Mutating a minibinder against an archaeal ArsR family regulator

An isoleucine sits in the middle of the site, on a helix whose surface turns from hydrophobic to charged toward its C-terminal end. It belongs to the target, an ArsR family transcriptional regulator from Archaeoglobaceae.

Target sequence: MREVIRMFVRDLDLIRFIEGNNGICISDVARRLKMPYSTAYVKVHRLEKAGLLDFEYVSGKKTIKLTETAIELIQALEMIEREKKELKH

Starting minibinder, 76 residues: MSRRERGLELVAEVIELALRGESPEALIRALRLAKRWLLGEVSDDEFERRMRAVKRAAERAVREYRREMRRRGIPQ

Predicted complex (target, then binder):
């Protein structure tokens, strides 16, 4: 459980990237974020092992999707950030 | 400072404590409660009461984390 929290915070930018780009594969992650494929592979599988993303097969291709847990946490953070921004305005 | 601004500061404080104490339970509880509060599903008074309970849990997690690091000989 403590590992999940560290991974969520450490990889938040990657998680937000996946949220904005549903249906991509690991090679897309590597290409678009300009990292070696092996690095993207490790990061993505680490998040899958932590329960923050799942793999889904679409037309025989292994694609990445966020779990309900990851989506819930991202939505909560986005709501908090939006409210803080609106109060500053 | 408005109640909404004070509530958001409390949320930030509890999140920081949950991270420092490496408590996924406290972090998830804080985020879920804050979401419900911002959606209007929880009154300001109930939000403050519940979030302070989460804060106490997060503070306990920080103390437990520090004791564990000391037992392992890891500097803080």
């Amino acid at each position: 459980m403590r590992e999940v929290i560290r991974m969520f915070v450490r990889d938040l930018d990657l998680i937000r990237f996946i949220e904005g780009n549903n249906g991509i594969c690991i090679s897309d992650v590597a290409r678009r974020l300009k990292m070696p494929y092996s690095t993207a592979y490790v990061k993505v599988h680490r998040l899958e092992k932590a329960g923050l993303l799942d793999f889904e097969y679409v037309s025989g291709k292994k694609t990445i999707k966020l779990t309900e847990t990851a989506i819930e946490l991202i939505q909560a953070l986005e709501m908090i950030e939006r409210e803080k921004k609106e109060l500053k305005h | 400072m408005s109640r909404r601004e004070r509530g958001l500061e409390l949320v930030a404080e509890v999140i920081e404590l949950a991270l420092r104490g490496e408590s996924p339970e406290a972090l998830i509880r804080a985020l879920r409660l804050a979401k419900r509060w911002l959606l209007g599903e929880v009154s300001d008074d109930e939000f403050e009461r519940r979030m302070r309970a989460v804060k106490r849990a997060a503070e306990r997690a920080v103390r437990e984390y520090r004791r564990e690091m000391r037992r392992r000989g890891i500097p803080q």

That isoleucine is target I80. Binder helix 2 lays L31, A34, K35, L38 and L39 along the target from L73 to E83, while helix 1 meets target E83, K84 and L87. Around the loop between these helices, binder E22 and P24 touch the target's N-terminus.

Every structure and every effect on binding here is a computed prediction, not a measurement. Each variant is built on the template, meaning the best design so far, and compared with it. Mutations are always in the binder.

The first variant is E22→D + R32→Y. Loop residue E22 rests on target R2, makes a backbone hydrogen bond to it and forms a salt bridge with target R6. R32, on helix 2, pairs with target E72. Seemingly, this variant's predicted affinity is lower than the template's. No reliable pose emerges. A shorter acid may reach R6 less easily, and tyrosine cannot replace a salt bridge, but the two effects cannot be separated.

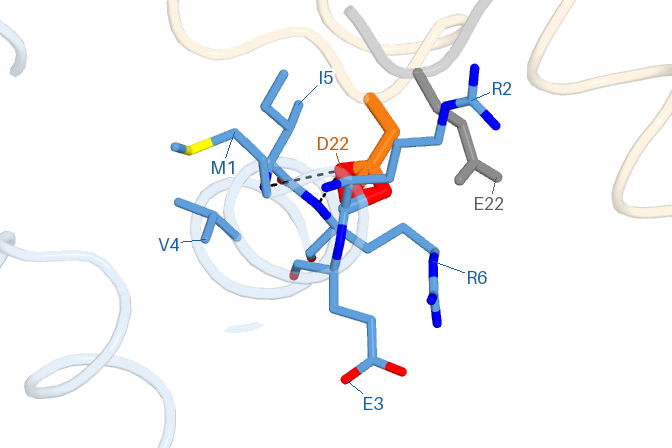
E22→D beside target M1 through R6, with the old side chain in gray, the new one in orange and target residues in blue. Here and below, any dashes link polar atoms that lie close in one sampled model; the text counts only contacts that most of the models share.

L31→I + L39→P changes two leucines on helix 2. L31 sits against target L73, A76 and L77, and L39 against target M79. The computed result against the template: far worse. The binder's placement becomes uncertain. Proline lacks the amide hydrogen that a helix uses and is a plausible cause, although β-branched isoleucine may also fit poorly.

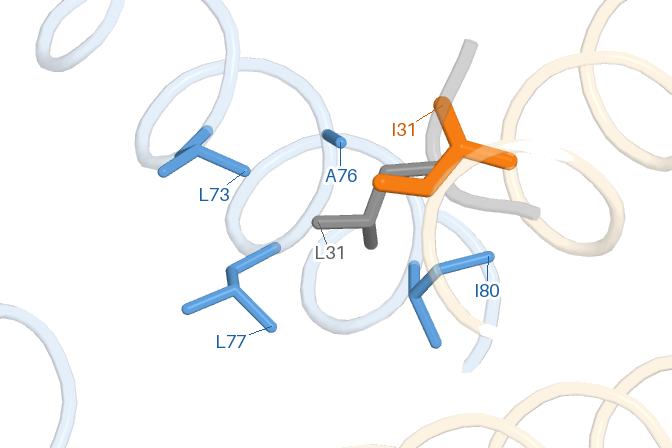
L31→I with target L73, A76, L77 and I80.

L8→Y replaces a helix 1 leucine lying against target E83, K84 and L87. Incorporating it is predicted to reduce affinity sharply. The modelled complex is too uncertain to read contacts from. Leucine probably suits the aliphatic parts of these side chains better than a long, rigid ring with a polar tip does.

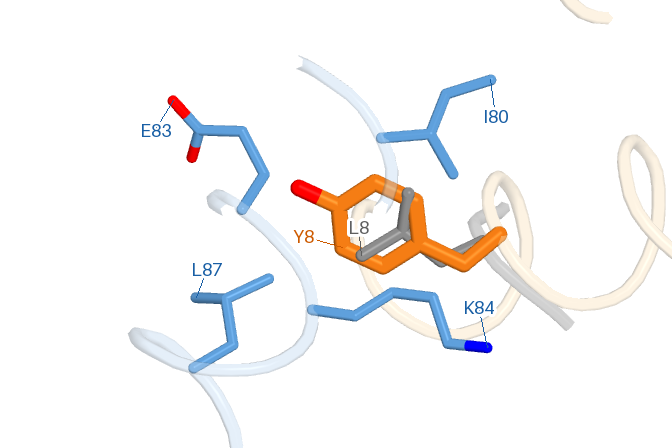
L8→Y with target I80, E83, K84 and L87.

In L27→K + R32→Q, both on helix 2, the old leucine touches target I5 and the old arginine bridges to target E72. In this variant, the binder's modelled hold on the target is much weaker, with no dependable pose. Putting charge into a hydrophobic contact and removing charge from an ion pair could each contribute.

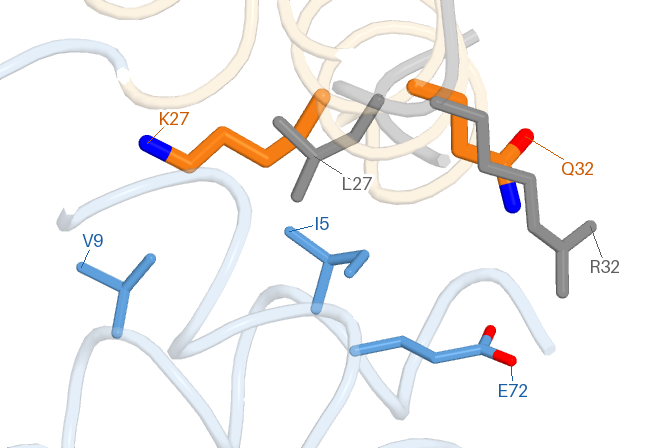
L27→K + R32→Q with target I5, V9 and E72.

P24→D + L31→M alters the proline at the start of helix 2, which touches target M1, R2 and I5, and the leucine facing target L73, A76 and L77. Our model suggests that the pair leaves recognition about the same, so the template stays. D24 touches target I5 and hydrogen bonds to its backbone, while M31 keeps the leucine's partners. Flexible methionine appears to be a workable substitute, though opposing effects could be cancelling.

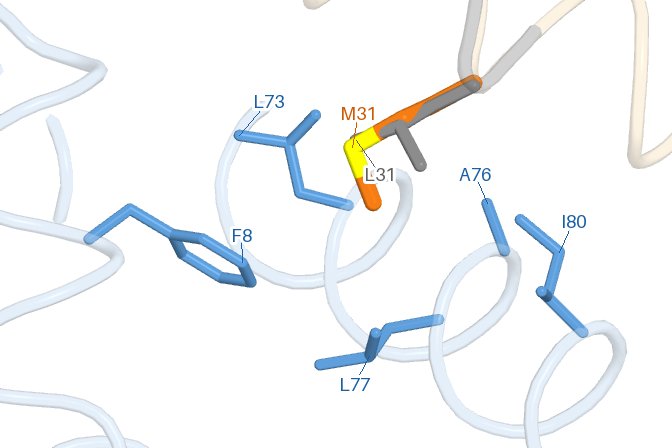
L31→M with target F8, L73, A76, L77 and I80.

E25→Q neutralizes a helix 2 residue that has no lasting contact with the target. Predicted affinity seems about the same as the template's, and the mutation is not kept. Q25 only grazes target M1, so the position probably lies too far out for this charge to matter.

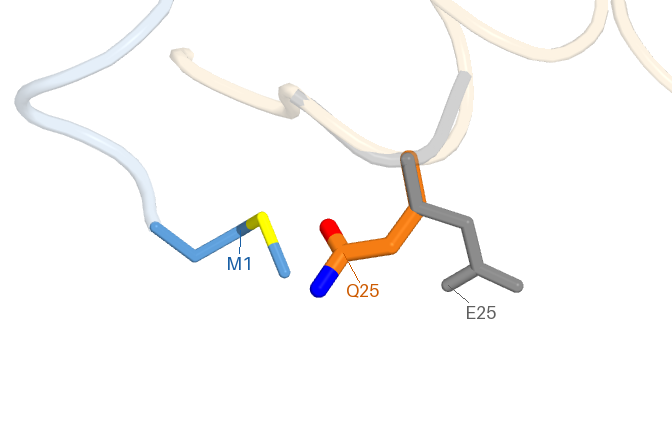
E25→Q with target M1.

L38→F changes the helix 2 leucine that meets target M79, I80 and E83. Relative to the template, the prediction comes back far worse. No trustworthy pose is found. Both side chains are hydrophobic, which points to the size or flat shape of the ring as the likely problem.

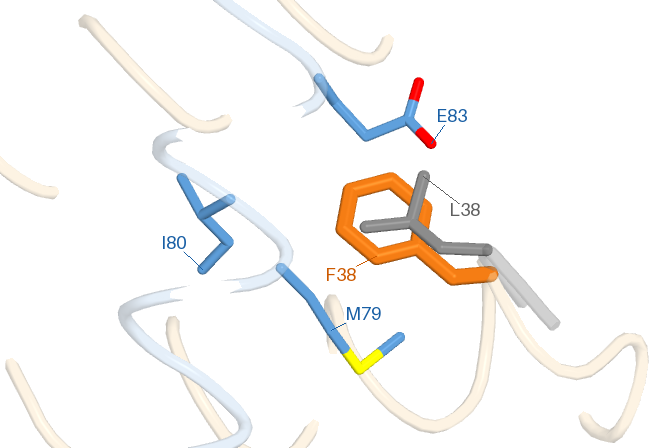
L38→F with target M79, I80 and E83.

K35→Y replaces a helix 2 lysine that lies across target A76 and M79 and hydrogen bonds to target Q75. Incorporating tyrosine is expected to cut affinity greatly. The binder has no well-defined position afterwards. Lysine offers a slim, flexible stem with a polar end, a combination that a ring may be unable to copy here.

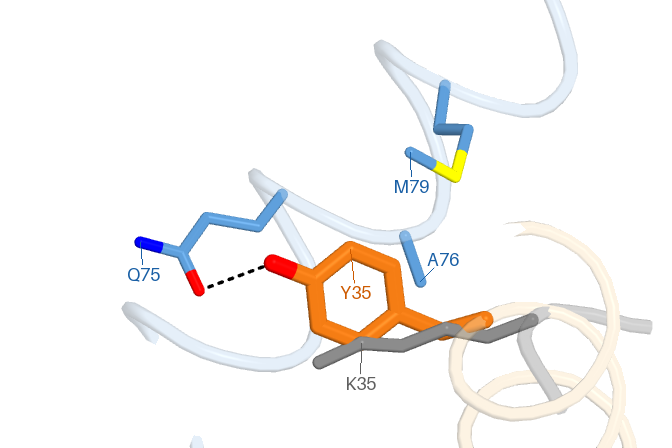
K35→Y with target Q75, A76 and M79.

E22→L + L31→Y changes the loop glutamate next to target R2 and R6, along with the leucine on target L73, A76 and L77. The binder's computed hold is far weaker in this variant, and its contacts cannot be assigned. Tyrosine may crowd the target helix and leucine gives up the pairing with R6, so either could be responsible.

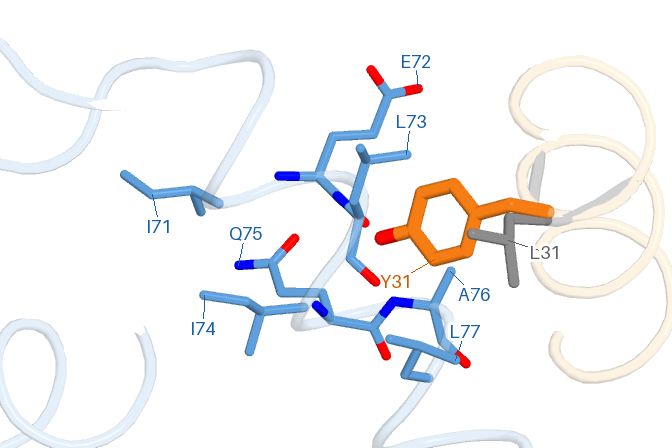
L31→Y, with the variant laid onto the earlier design's pose, beside target I71 through L77.

In V11→W + P24→V, the helix 1 valine only brushes target I80, and the proline rests on target M1, R2 and I5. Our model suggests that the pair severely hinders recognition. It yields no convincing pose. Tryptophan may need more room than exists beside I80, but it is not tested apart from the proline change.

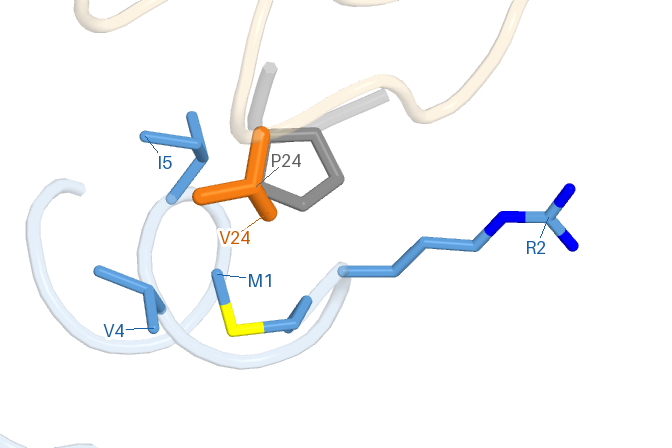
P24→V with target M1, R2, V4 and I5.

G21→E + R32→Y changes the glycine ending helix 1, which has no regular target partner, and the arginine paired with target E72. Predicted affinity appears far lower than the template's, and the pose is unresolved. Glycine at a helix end often adopts backbone angles that other residues tolerate poorly, which may compound the loss of the salt bridge. The template is still the starting design.

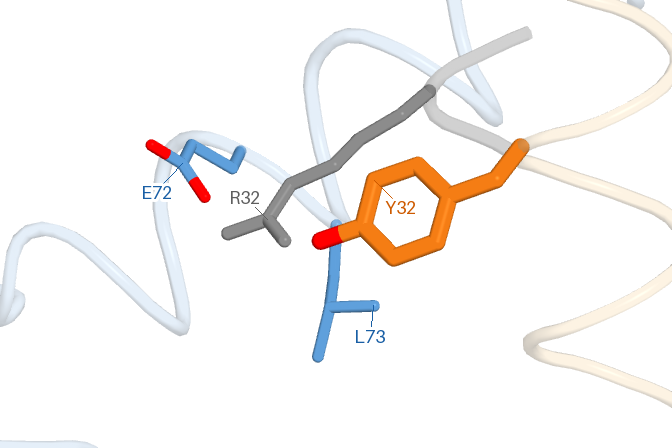
R32→Y with target E72 and L73.

P24→I changes only the proline that contacts target M1, R2 and I5. The computed result against the template: better, so this variant becomes the template. I24 lies against target A50, on a different helix, instead of the N-terminal residues. The switch suggests that this end of the binder settles against a different patch. Why the similar valine fared so differently is unresolved, though it came with V11→W.

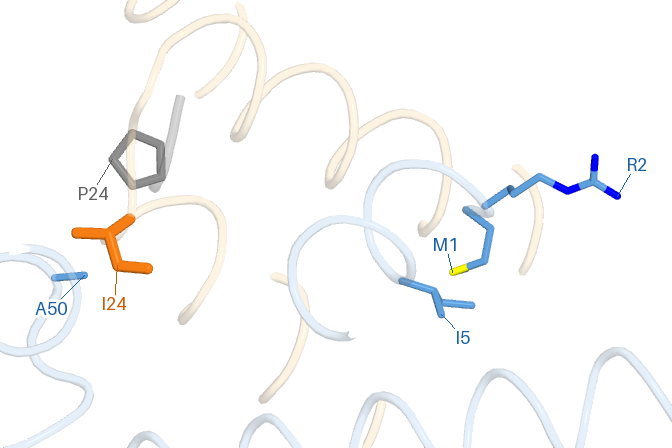
P24→I with target M1, R2, I5 and A50.

A12→D + L31→A pairs a helix 1 alanine lacking any consistent target contact with the helix 2 leucine that began against target L73, A76 and L77. Incorporating both is predicted to boost affinity greatly, and both are carried forward. D12 forms a salt bridge with target K84 and touches target M1, though it sits near the like charge of target E81. A31 touches only target L77. Elsewhere, binder I24 gains target L47 and L52, binder E22 makes a backbone hydrogen bond to target R46, and binder I28 leaves target L73. The new ion pair may anchor helix 1, and the smaller side chain may let helix 2 reseat, but neither mutation can be credited alone.

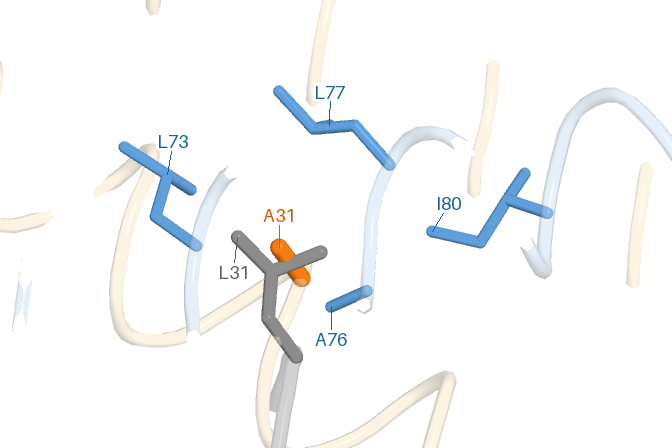
L31→A with target L73, A76, L77 and I80.

G7→K + L19→E places charges at two helix 1 positions, neither of which touches the target consistently. In this variant the modelled hold is stronger, and it becomes the template. K7 still has no stable partner. E19 lies against target R10 and L12 and hydrogen bonds to the backbone of target D11 and L12, despite the nearby negative charge of D11. Binder L27 gains target L12, while binder L8 loses target L87 and binder A31 loses target L77. Carboxylates suit the exposed amides at the start of a helix, which makes E19 an attractive explanation, but replacing glycine could also stabilize helix 1.

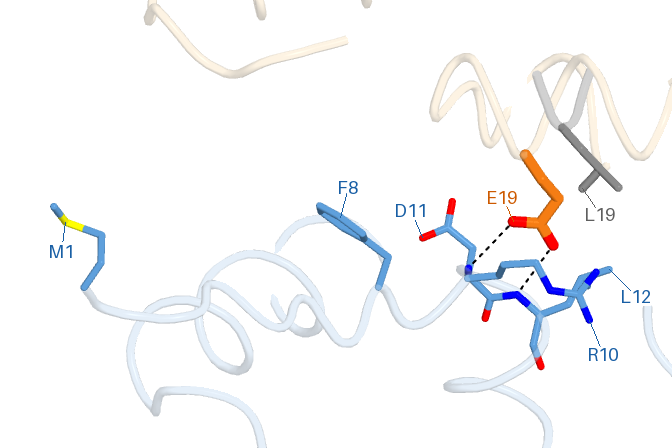
L19→E with target M1, F8, R10, D11 and L12.

I24→P restores the original proline where isoleucine now contacts target R46, L47, A50 and L52. Our model suggests that the reversion enhances recognition, and it is kept. P24 stays on target R46, L47 and A50 and does not return to the N-terminus. Binder E22 gains a salt bridge with target K43 and leans on target R46. Proline suits the first turn of a helix and may steady the adjoining loop. Since isoleucine was favored earlier, the preference here seems to depend on the surrounding mutations and pose.

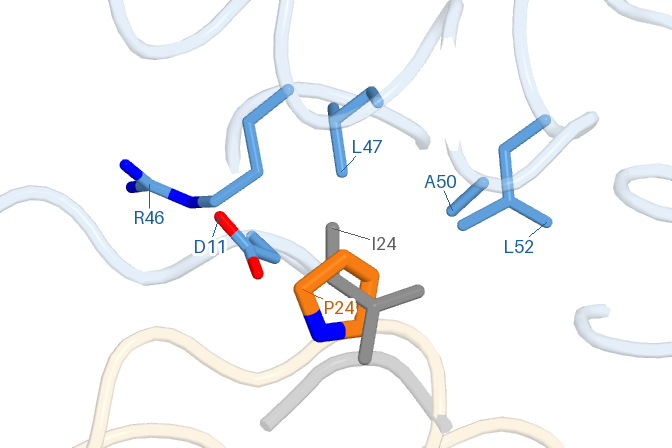
I24→P with target D11, R46, L47, A50 and L52.

E22→Q neutralizes the loop glutamate, which now bridges to target K43 and R46 and lies near target D11. Predicted affinity seems about the same, and the template is retained. Q22 rests on target R46 and hydrogen bonds to it, while binder E19 loses its packing against target L12. The hydrogen bond and relief from repulsion by D11 may offset the lost salt bridges.

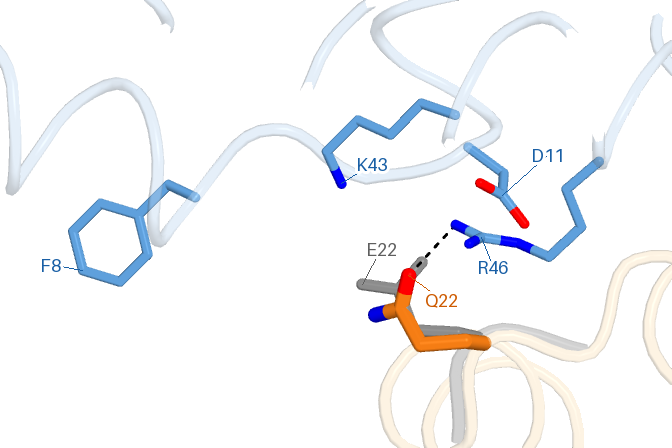
E22→Q with target F8, D11, K43 and R46.

The best design overall is the one produced by the I24→P reversion. It differs from the start by G7→K + A12→D + L19→E + L31→A, is predicted to bind far better, and has a confidently modelled interface.

Final sequence: MSRRERKLELVDEVIELAERGESPEALIRAARLAKRWLLGEVSDDEFERRMRAVKRAAERAVREYRREMRRRGIPQ

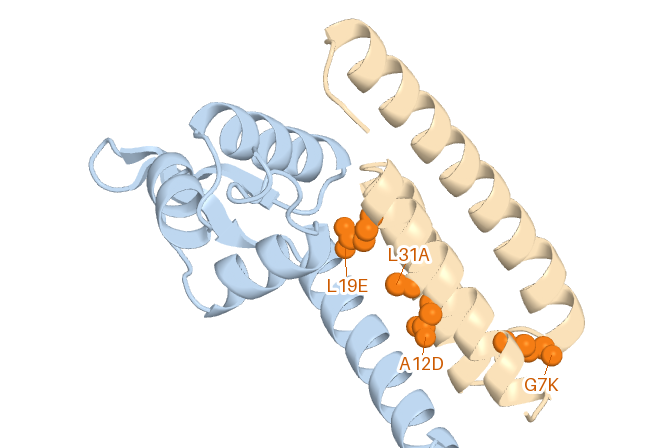
The whole final complex, with the target in pale blue, the binder in pale orange and side chains that differ from the start as orange spheres.

Against this target, the predictions favor an aliphatic core around the C-terminal helix. Binder V11, A34 and L38 surround target I80, binder K35 and L39 cover target M79, and binder L8 lies along target E83 and K84. Complementary charges line the rim, with binder R4, D12 and R32 meeting target E83, K84 and E72 respectively. Alanine at binder position 31 is favored, at least together with D12.

At the loop end, the predictions favor binder E19 against the backbone of target D11 and L12, tested only alongside K7. Binder L27 and I28 supply hydrophobic contacts nearby. Once the other mutations are present, proline is preferred to isoleucine at binder position 24, facing target R46, L47 and A50, and position 22 accepts either glutamate or glutamine.

The predictions disfavor aromatic rings on the binder's contact face, most clearly at positions 8, 35 and 38, where each was tested alone. Rings at 11, 31 and 32, lysine at 27, glutamine at 32 and proline at 39 also look best avoided, though that evidence comes only from paired mutations.